Designing a minibinder for an Oscillibacter glutaredoxin domain-containing protein

The binder covers a mostly helical surface of this target, where nonpolar patches lie among acidic and basic side chains. All structures and effects described here are computer predictions, not measurements.

Target sequence: MRTPREEIAGNGAVKLCLYASACARNDFYLQRVEEESRELGLRCTVEKITAEDAVAALGFESVCQPSYCPGCRANHAALEDKDGLYLPVLTGNGKPLFWNVPPSDDQLRAALEQYL

Starting binder, 67 residues: SLEKFSPGIRAILEELRAEVAKSKDPEKLLRRLPPYKAFIREAAASLGLSPAEVRSALDYAERQVRQ

Co-folded model of the target and the binder:
């Protein structure tokens, strides 16, 4: 199911959405997405989405795993299931690419190359 | 040495050192310095560190990236 925020960007550009809580670690992840997209010459838009209803519409919990963001205030009660669907989530044209733990730089680049 | 820093700050600086050791791209490292400074400031606020302790950690991070 795609929300209005997950609509494909026009003119062949890929729409990249990072669903994440507001914290420095997630801001860094967003920066890494922007860096890799720029280095690849990828035509894209990049948006960070923090709205809890948008996260829930993807079927994910609106919390990060403790090992990723130990200071996230919502993390204690929601992270009993290590195989759960948690933030951060990166989507490309509405398709989840990575979730729970941000990818390495190599993994991120490889995923974005699929849109070239 | 990193032993003088509180454990939370030390973990961030160790992460940065590992990234510096692996990197072949000085410009990419420079773009990543502000995020690491933000990590330090957030951790320091949570830990109640003094301004002097924060400055010491920020200076260490800068020296690592700009070496």
């Amino acid at each position: 199911m795609r929300t209005p925020r997950e609509e494909i960007a026009g003119n062949g550009a890929v729409k990249l959405c990072l669903y994440a809580s507001a914290c420095a670690r997630n801001d860094f992840y967003l920066q890494r997405v922007e860096e890799e997209s720029r280095e690849l010459g990828l035509r894209c838009t990049v948006e960070k989405i923090t709205a809890e209803d948008a996260v829930a519409a993807l079927g994910f919990e609106s919390v990060c795993q403790p090992s990723y963001c130990p200071g996230c205030r919502a993390n204690h009660a929601a992270l009993e299931d290590k195989d759960g669907l948690y933030l951060p989530v990166l989507t490309g044209n509405g398709k989840p690419l990575f979730w729970n733990v941000p990818p390495s730089d190599d993994q991120l680049r490889a995923a974005l190359e699929q849109y070239l | 040495s990193l032993e003088k820093f509180s454990p939370g700050i030390r973990a961030i600086l160790e992460e940065l050192r590992a990234e510096v050791a692996k990197s072949k791209d000085p410009e990419k490292l420079l773009r990543r310095l502000p995020p690491y400074k933000a990590f330090i400031r957030e951790a320091a606020a949570s830990l109640g560190l003094s301004p002097a302790e924060v400055r010491s950690a920020l200076d260490y991070a800068e020296r690592q990236v700009r070496q």

Each candidate is made from, and compared with, the best design so far, called the working design. Replacements always refer to binder residues.

Problem: How is the predicted favourability of binding affected by R32->F?

Solution: It falls sharply. Binder R32, in helix 2, rests against target F28 and forms salt bridges with target E35 and D105, despite the like charge of the target's own R32 nearby. The candidate has no reliable placement on the target, probably because phenylalanine cannot pair with those acids. R32 stays.

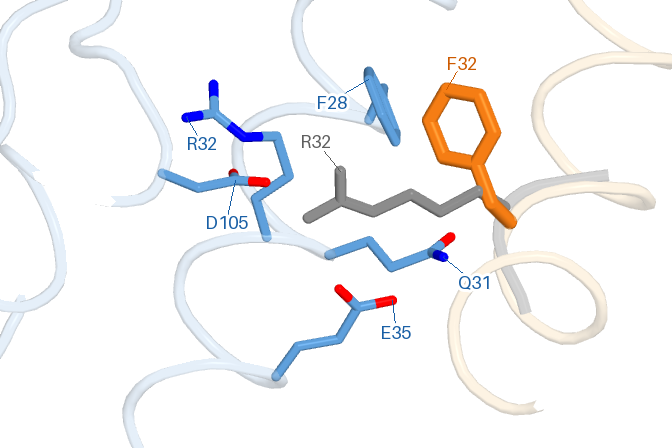
R32->F overlaid on the earlier pose near target F28, E35 and D105, with the old side chain gray, the new one orange and target residues blue. In every panel, a dashed line is a polar contact in that particular model; only those that persist from model to model count as bonds in the text.

Problem: Could you say whether R55->D is predicted to be a favourable change?

Solution: Yes, favourable. Neither side chain at this helix 3 position keeps steady contact with the target, though binder S46 gains a hydrogen bond to target N75. The effect seems indirect, and the contacts do not reveal its cause. D55 enters the working design.

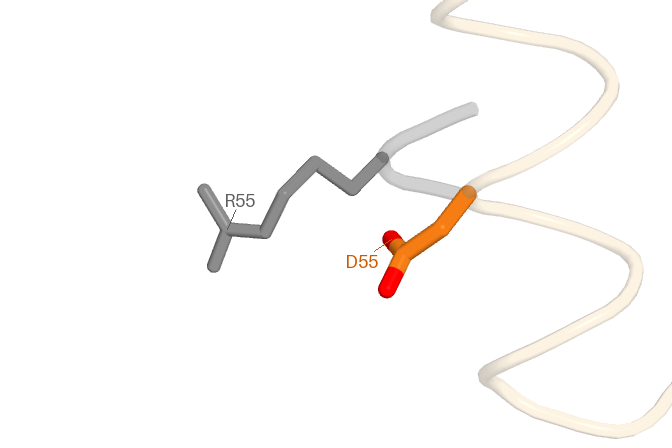
R55->D, with no target residue close enough to draw.

Problem: Is the Y36->W/E62->D candidate expected to bind more strongly than the working design?

Solution: Yes, more strongly. In helix 2, Y36 has no lasting target contact, whereas the larger W36 reaches target F28. Position 62, in helix 3, has none before or after. Binder K22 and R32 gain salt bridges to target D106 and E36, respectively, while binder R31 and F39 lose some contacts. The added aromatic packing is a plausible cause, though untested alone. Both replacements are carried forward.

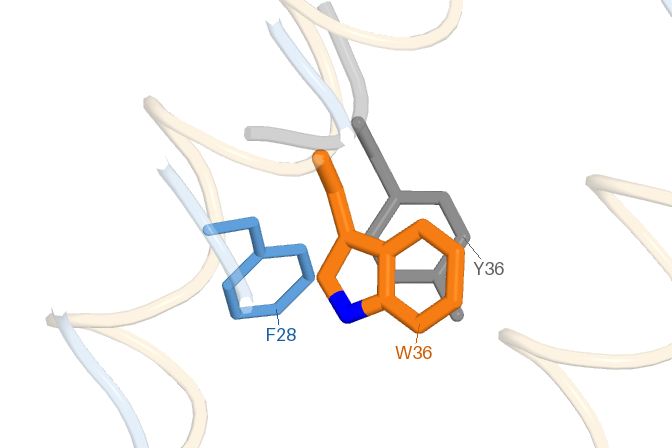
Y36->W beside target F28.

Problem: Following K28->H/E42->F, how does predicted binding compare with the working design?

Solution: It is far worse. In helix 2, K28 forms salt bridges with target E36 and E39, while E42 lies against target C23 and A24 and hydrogen-bonds to the A24 backbone. Histidine is mostly uncharged and phenylalanine cannot accept that bond, so either could explain why no dependable complex emerges. Neither is kept.

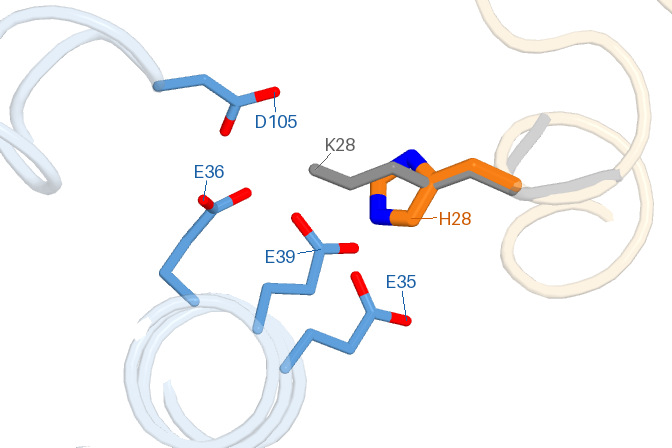
K28->H overlaid on the earlier pose near target E35, E36, E39 and D105.

Problem: Evaluate P35->I/F39->Y: is the predicted binder better, worse or equivalent?

Solution: Much worse. In helix 2, P35 touches target F28, and F39 touches target R25 and P70. I35 spreads across target D27, F28 and Q31, while Y39 hydrogen-bonds to R25 and trades P70 for F28. The binder shifts, and its K22 loses target D106. The extra bulk may push it out of place despite the new contacts. The candidate is dropped.

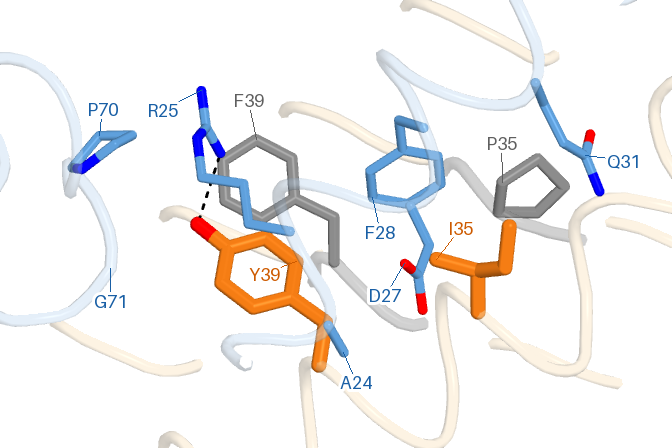
P35->I/F39->Y among target R25, D27, F28, Q31 and P70.

Problem: If the binder carried K28->H alone, would its predicted binding get stronger?

Solution: No, it would weaken greatly. The salt bridges from K28 to target E36 and E39 vanish, and H28 only grazes target E35, E39 and D105. This acidic patch appears to need a long, positively charged partner, and losing it could account for the K28->H/E42->F result by itself. K28 stays.

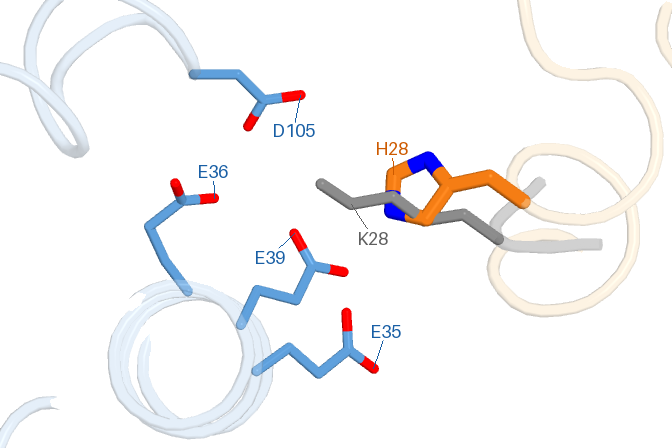
K28->H near target E35, E36, E39 and D105.

Problem: What does P35->N/L47->G do to the predicted favourability of binding?

Solution: It goes down. N35 keeps the proline's contact with target F28 and adds a hydrogen bond to target Q31. At position 47, also in helix 2, leucine covers target G71 and A74, but glycine makes no steady contact. Lost packing and a more flexible helix may outweigh the new bond, although the two effects cannot be separated. Neither replacement is kept.

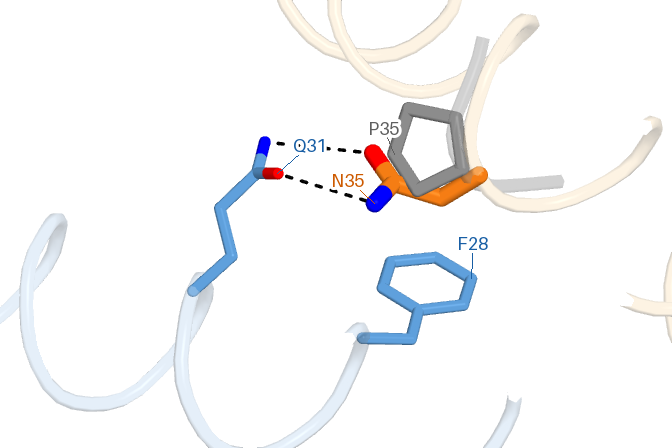
P35->N beside target F28 and Q31.

Problem: Is W36->L/A43->I predicted to be a favourable change?

Solution: No, strongly unfavourable. The candidate finds no convincing position on the target. Leucine removes the broad ring that meets target F28, while isoleucine adds branched bulk in helix 2 where A43 just brushes target G71. Lost packing, crowding or both could be responsible. The working design stands.

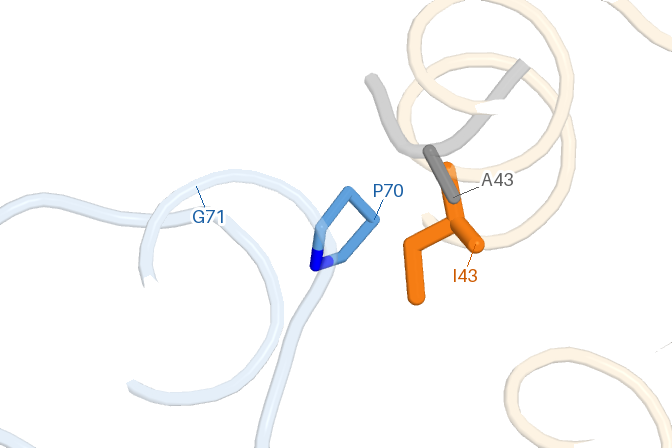
A43->I near target P70 and G71.

Problem: Is the A43->F candidate a stronger predicted binder than the working design?

Solution: No, far weaker. F43 reaches target P70, where alanine only skims G71. Elsewhere, binder K22 loses its salt bridge, and binder R31 gains a backbone hydrogen bond with target Q31 but nears the like charge of target R38. The likely lesson is that a large side chain here disturbs a close fit. A43 stays.

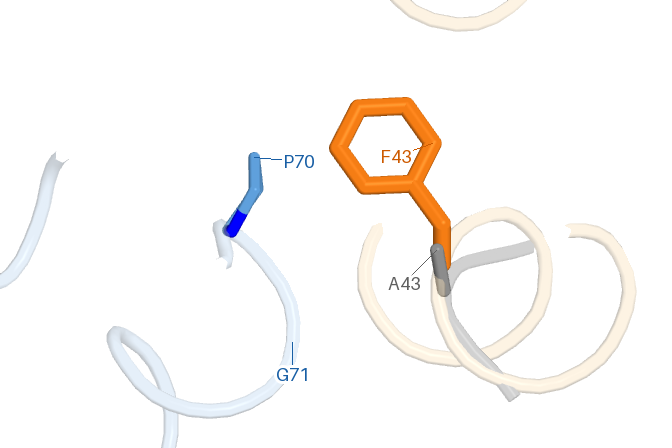
A43->F beside target P70 and G71.

Problem: With P35->L/A43->Y, how does the binder compare with the working design in modelled binding?

Solution: It does far worse, with no trustworthy bound arrangement. Larger side chains replace both the proline against target F28 and the alanine near target G71. Tyrosine resembles the phenylalanine just tried at 43, so crowding there may suffice, leaving the leucine's role unknown. Both are discarded.

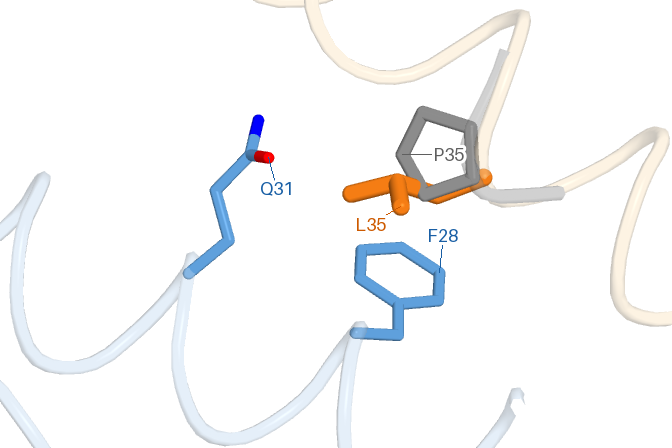
P35->L near target F28 and Q31.

Problem: Evaluate R32->T/F39->T: better, worse or equivalent in predicted binding?

Solution: Much worse, and the binder's placement becomes uncertain. Binder R32 now pairs with target E35, E36 and D105, and F39 lies against target R25 and P70. Short, neutral threonine can supply neither the charge of the first nor the nonpolar surface of the second, so both losses may contribute. The working design is unchanged.

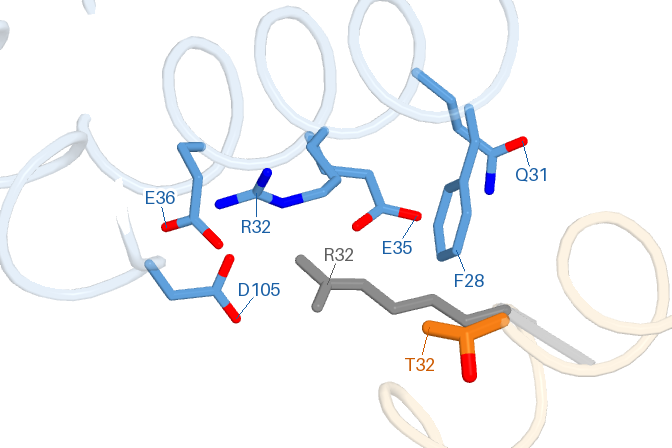
R32->T overlaid on the earlier pose near target F28, E35, E36 and D105.

Problem: Would E15->R/E19->K be expected to strengthen binding?

Solution: No, it would weaken it severely, leaving no credible bound pose. Both positions are in helix 1. E15 forms a salt bridge with target R25, while E19 sits near the like charge of target D105. Lysine at 19 looks complementary, but arginine at 15 would turn attraction into repulsion. That may dominate, though neither is tested alone. Both glutamates stay.

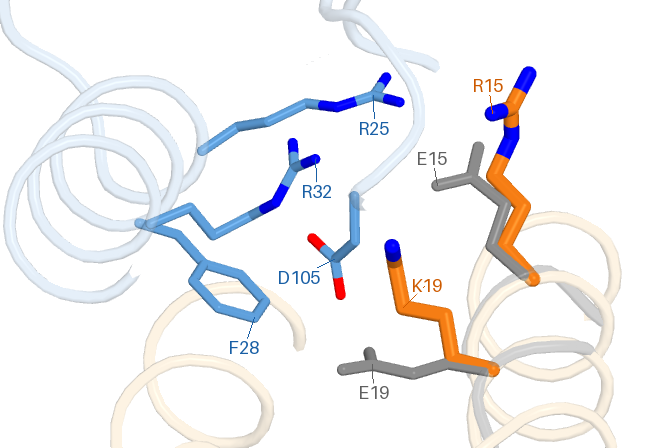
E15->R/E19->K overlaid on the earlier pose near target R25, F28, R32 and D105.

Problem: How is the computed favourability of binding affected by A38->R/F39->I?

Solution: It is essentially unaffected. In helix 2, R38 makes only glancing contact with target A24, as alanine does, and also grazes Q31. I39 meets target A24, R25 and F28 in place of the phenylalanine's R25 and P70, suggesting that an aliphatic side chain can serve here too. Binder K22 loses its salt bridge. The candidate is not adopted.

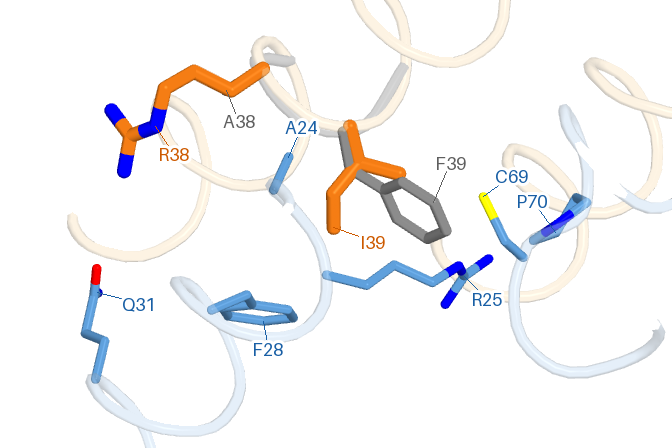
A38->R/F39->I among target A24, R25, F28, Q31 and P70.

Problem: Could you say whether I12->W/F39->I is favourable for predicted binding?

Solution: Yes, favourable. In helix 1, I12 touches only target P70, whereas W12 lies against target R25, P70 and R73 and hydrogen-bonds to the P70 backbone. Tryptophan offers both a broad ring and an NH donor. I39 contacts target A24, R25, F28 and P70. Binder E15 switches its salt bridge from target R25 to R73, and binder K22 loses its own. Since I39 brings no gain alongside R38, W12 probably matters more, but the pair may cooperate. Both are carried forward.

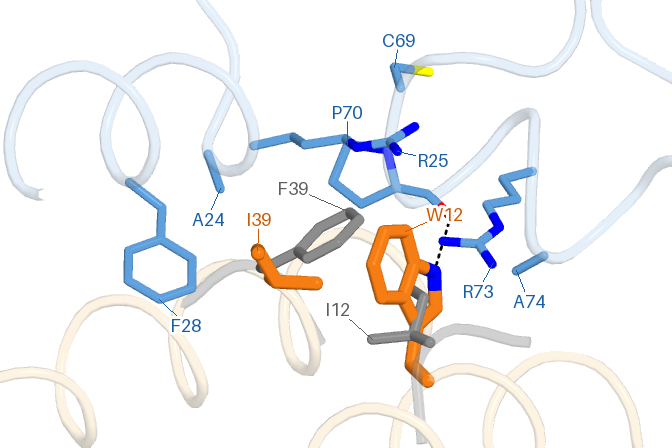
I12->W/F39->I among target A24, R25, F28, P70 and R73.

Problem: Is the R32->D/E42->W candidate predicted to bind more strongly than the working design?

Solution: No, far more weakly, and it has no reliable docking position. Aspartate puts negative charge where binder R32 pairs with target E35, E36 and D105. Tryptophan removes the hydrogen bond from E42 to the target A24 backbone and adds bulk by target C23 and P70. Given the other results at 32, the charge reversal may be enough. Neither is kept.

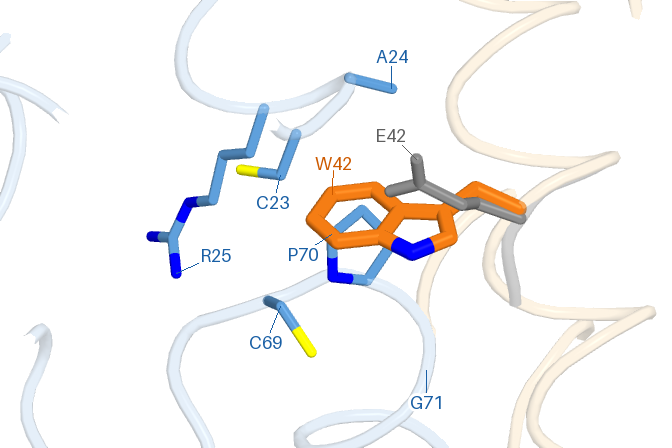
E42->W overlaid on the earlier pose near target C23, A24 and P70.

Problem: Following E15->P, how does predicted binding compare with the working design?

Solution: It is comparable. The salt bridge from E15 to target R73 disappears, and P15 makes no steady contact, while binder R31 gains a salt bridge to target E39. The E15 bridge thus seems dispensable or compensated, even with proline in helix 1. E15 is retained.

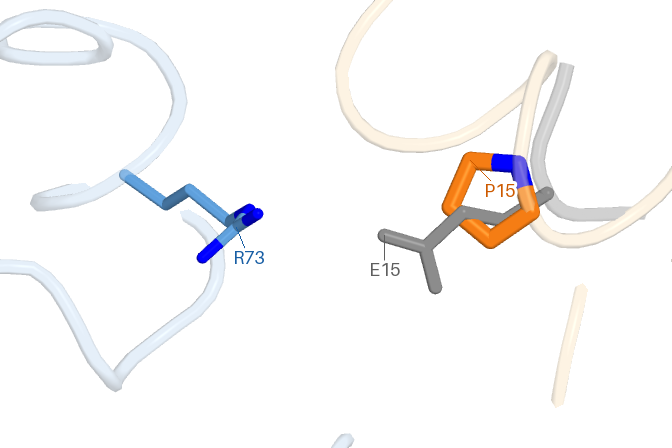
E15->P near target R73.

The best design overall carries I12->W/Y36->W/F39->I/R55->D/E62->D. Its modelled interface is confident, and its predicted binding is far better than that of the starting binder.

Final sequence: SLEKFSPGIRAWLEELRAEVAKSKDPEKLLRRLPPWKAIIREAAASLGLSPAEVDSALDYADRQVRQ

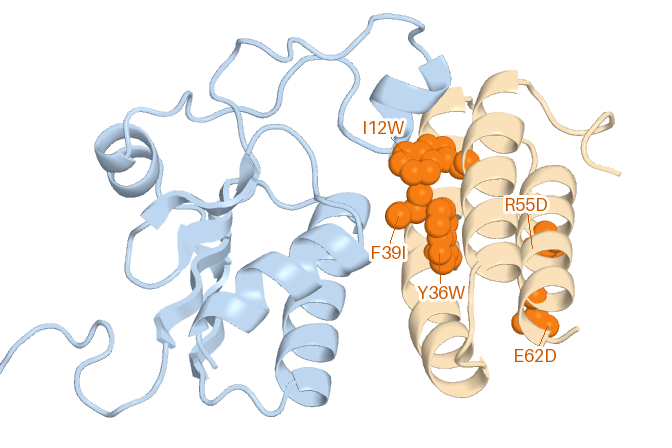
The final complex, with the target pale blue, the binder pale orange and side chains that differ from the start as orange spheres.

For this target, the predictions favour long, positive side chains at binder positions 28 and 32, facing the acidic patch of target E35, E36, E39 and D105. They also favour nonpolar cover for target F28 from binder P35, W36 and I39, and tryptophan at 12 against target R25, P70 and R73. Binder position 43 appears to need a small residue near target P70 and G71. Binder E42 and S46 supply hydrogen bonds and L47 adds packing, though none is tested alone. Aspartate at 55 helps without steady contact.

The predictions argue against removing the charge at 28 or 32, enlarging 43, or making 15 and 19 both positive. Replacing P35 also fares poorly, but only in combinations. A new contact is no guarantee of better predicted binding, especially if it disturbs the surrounding fit.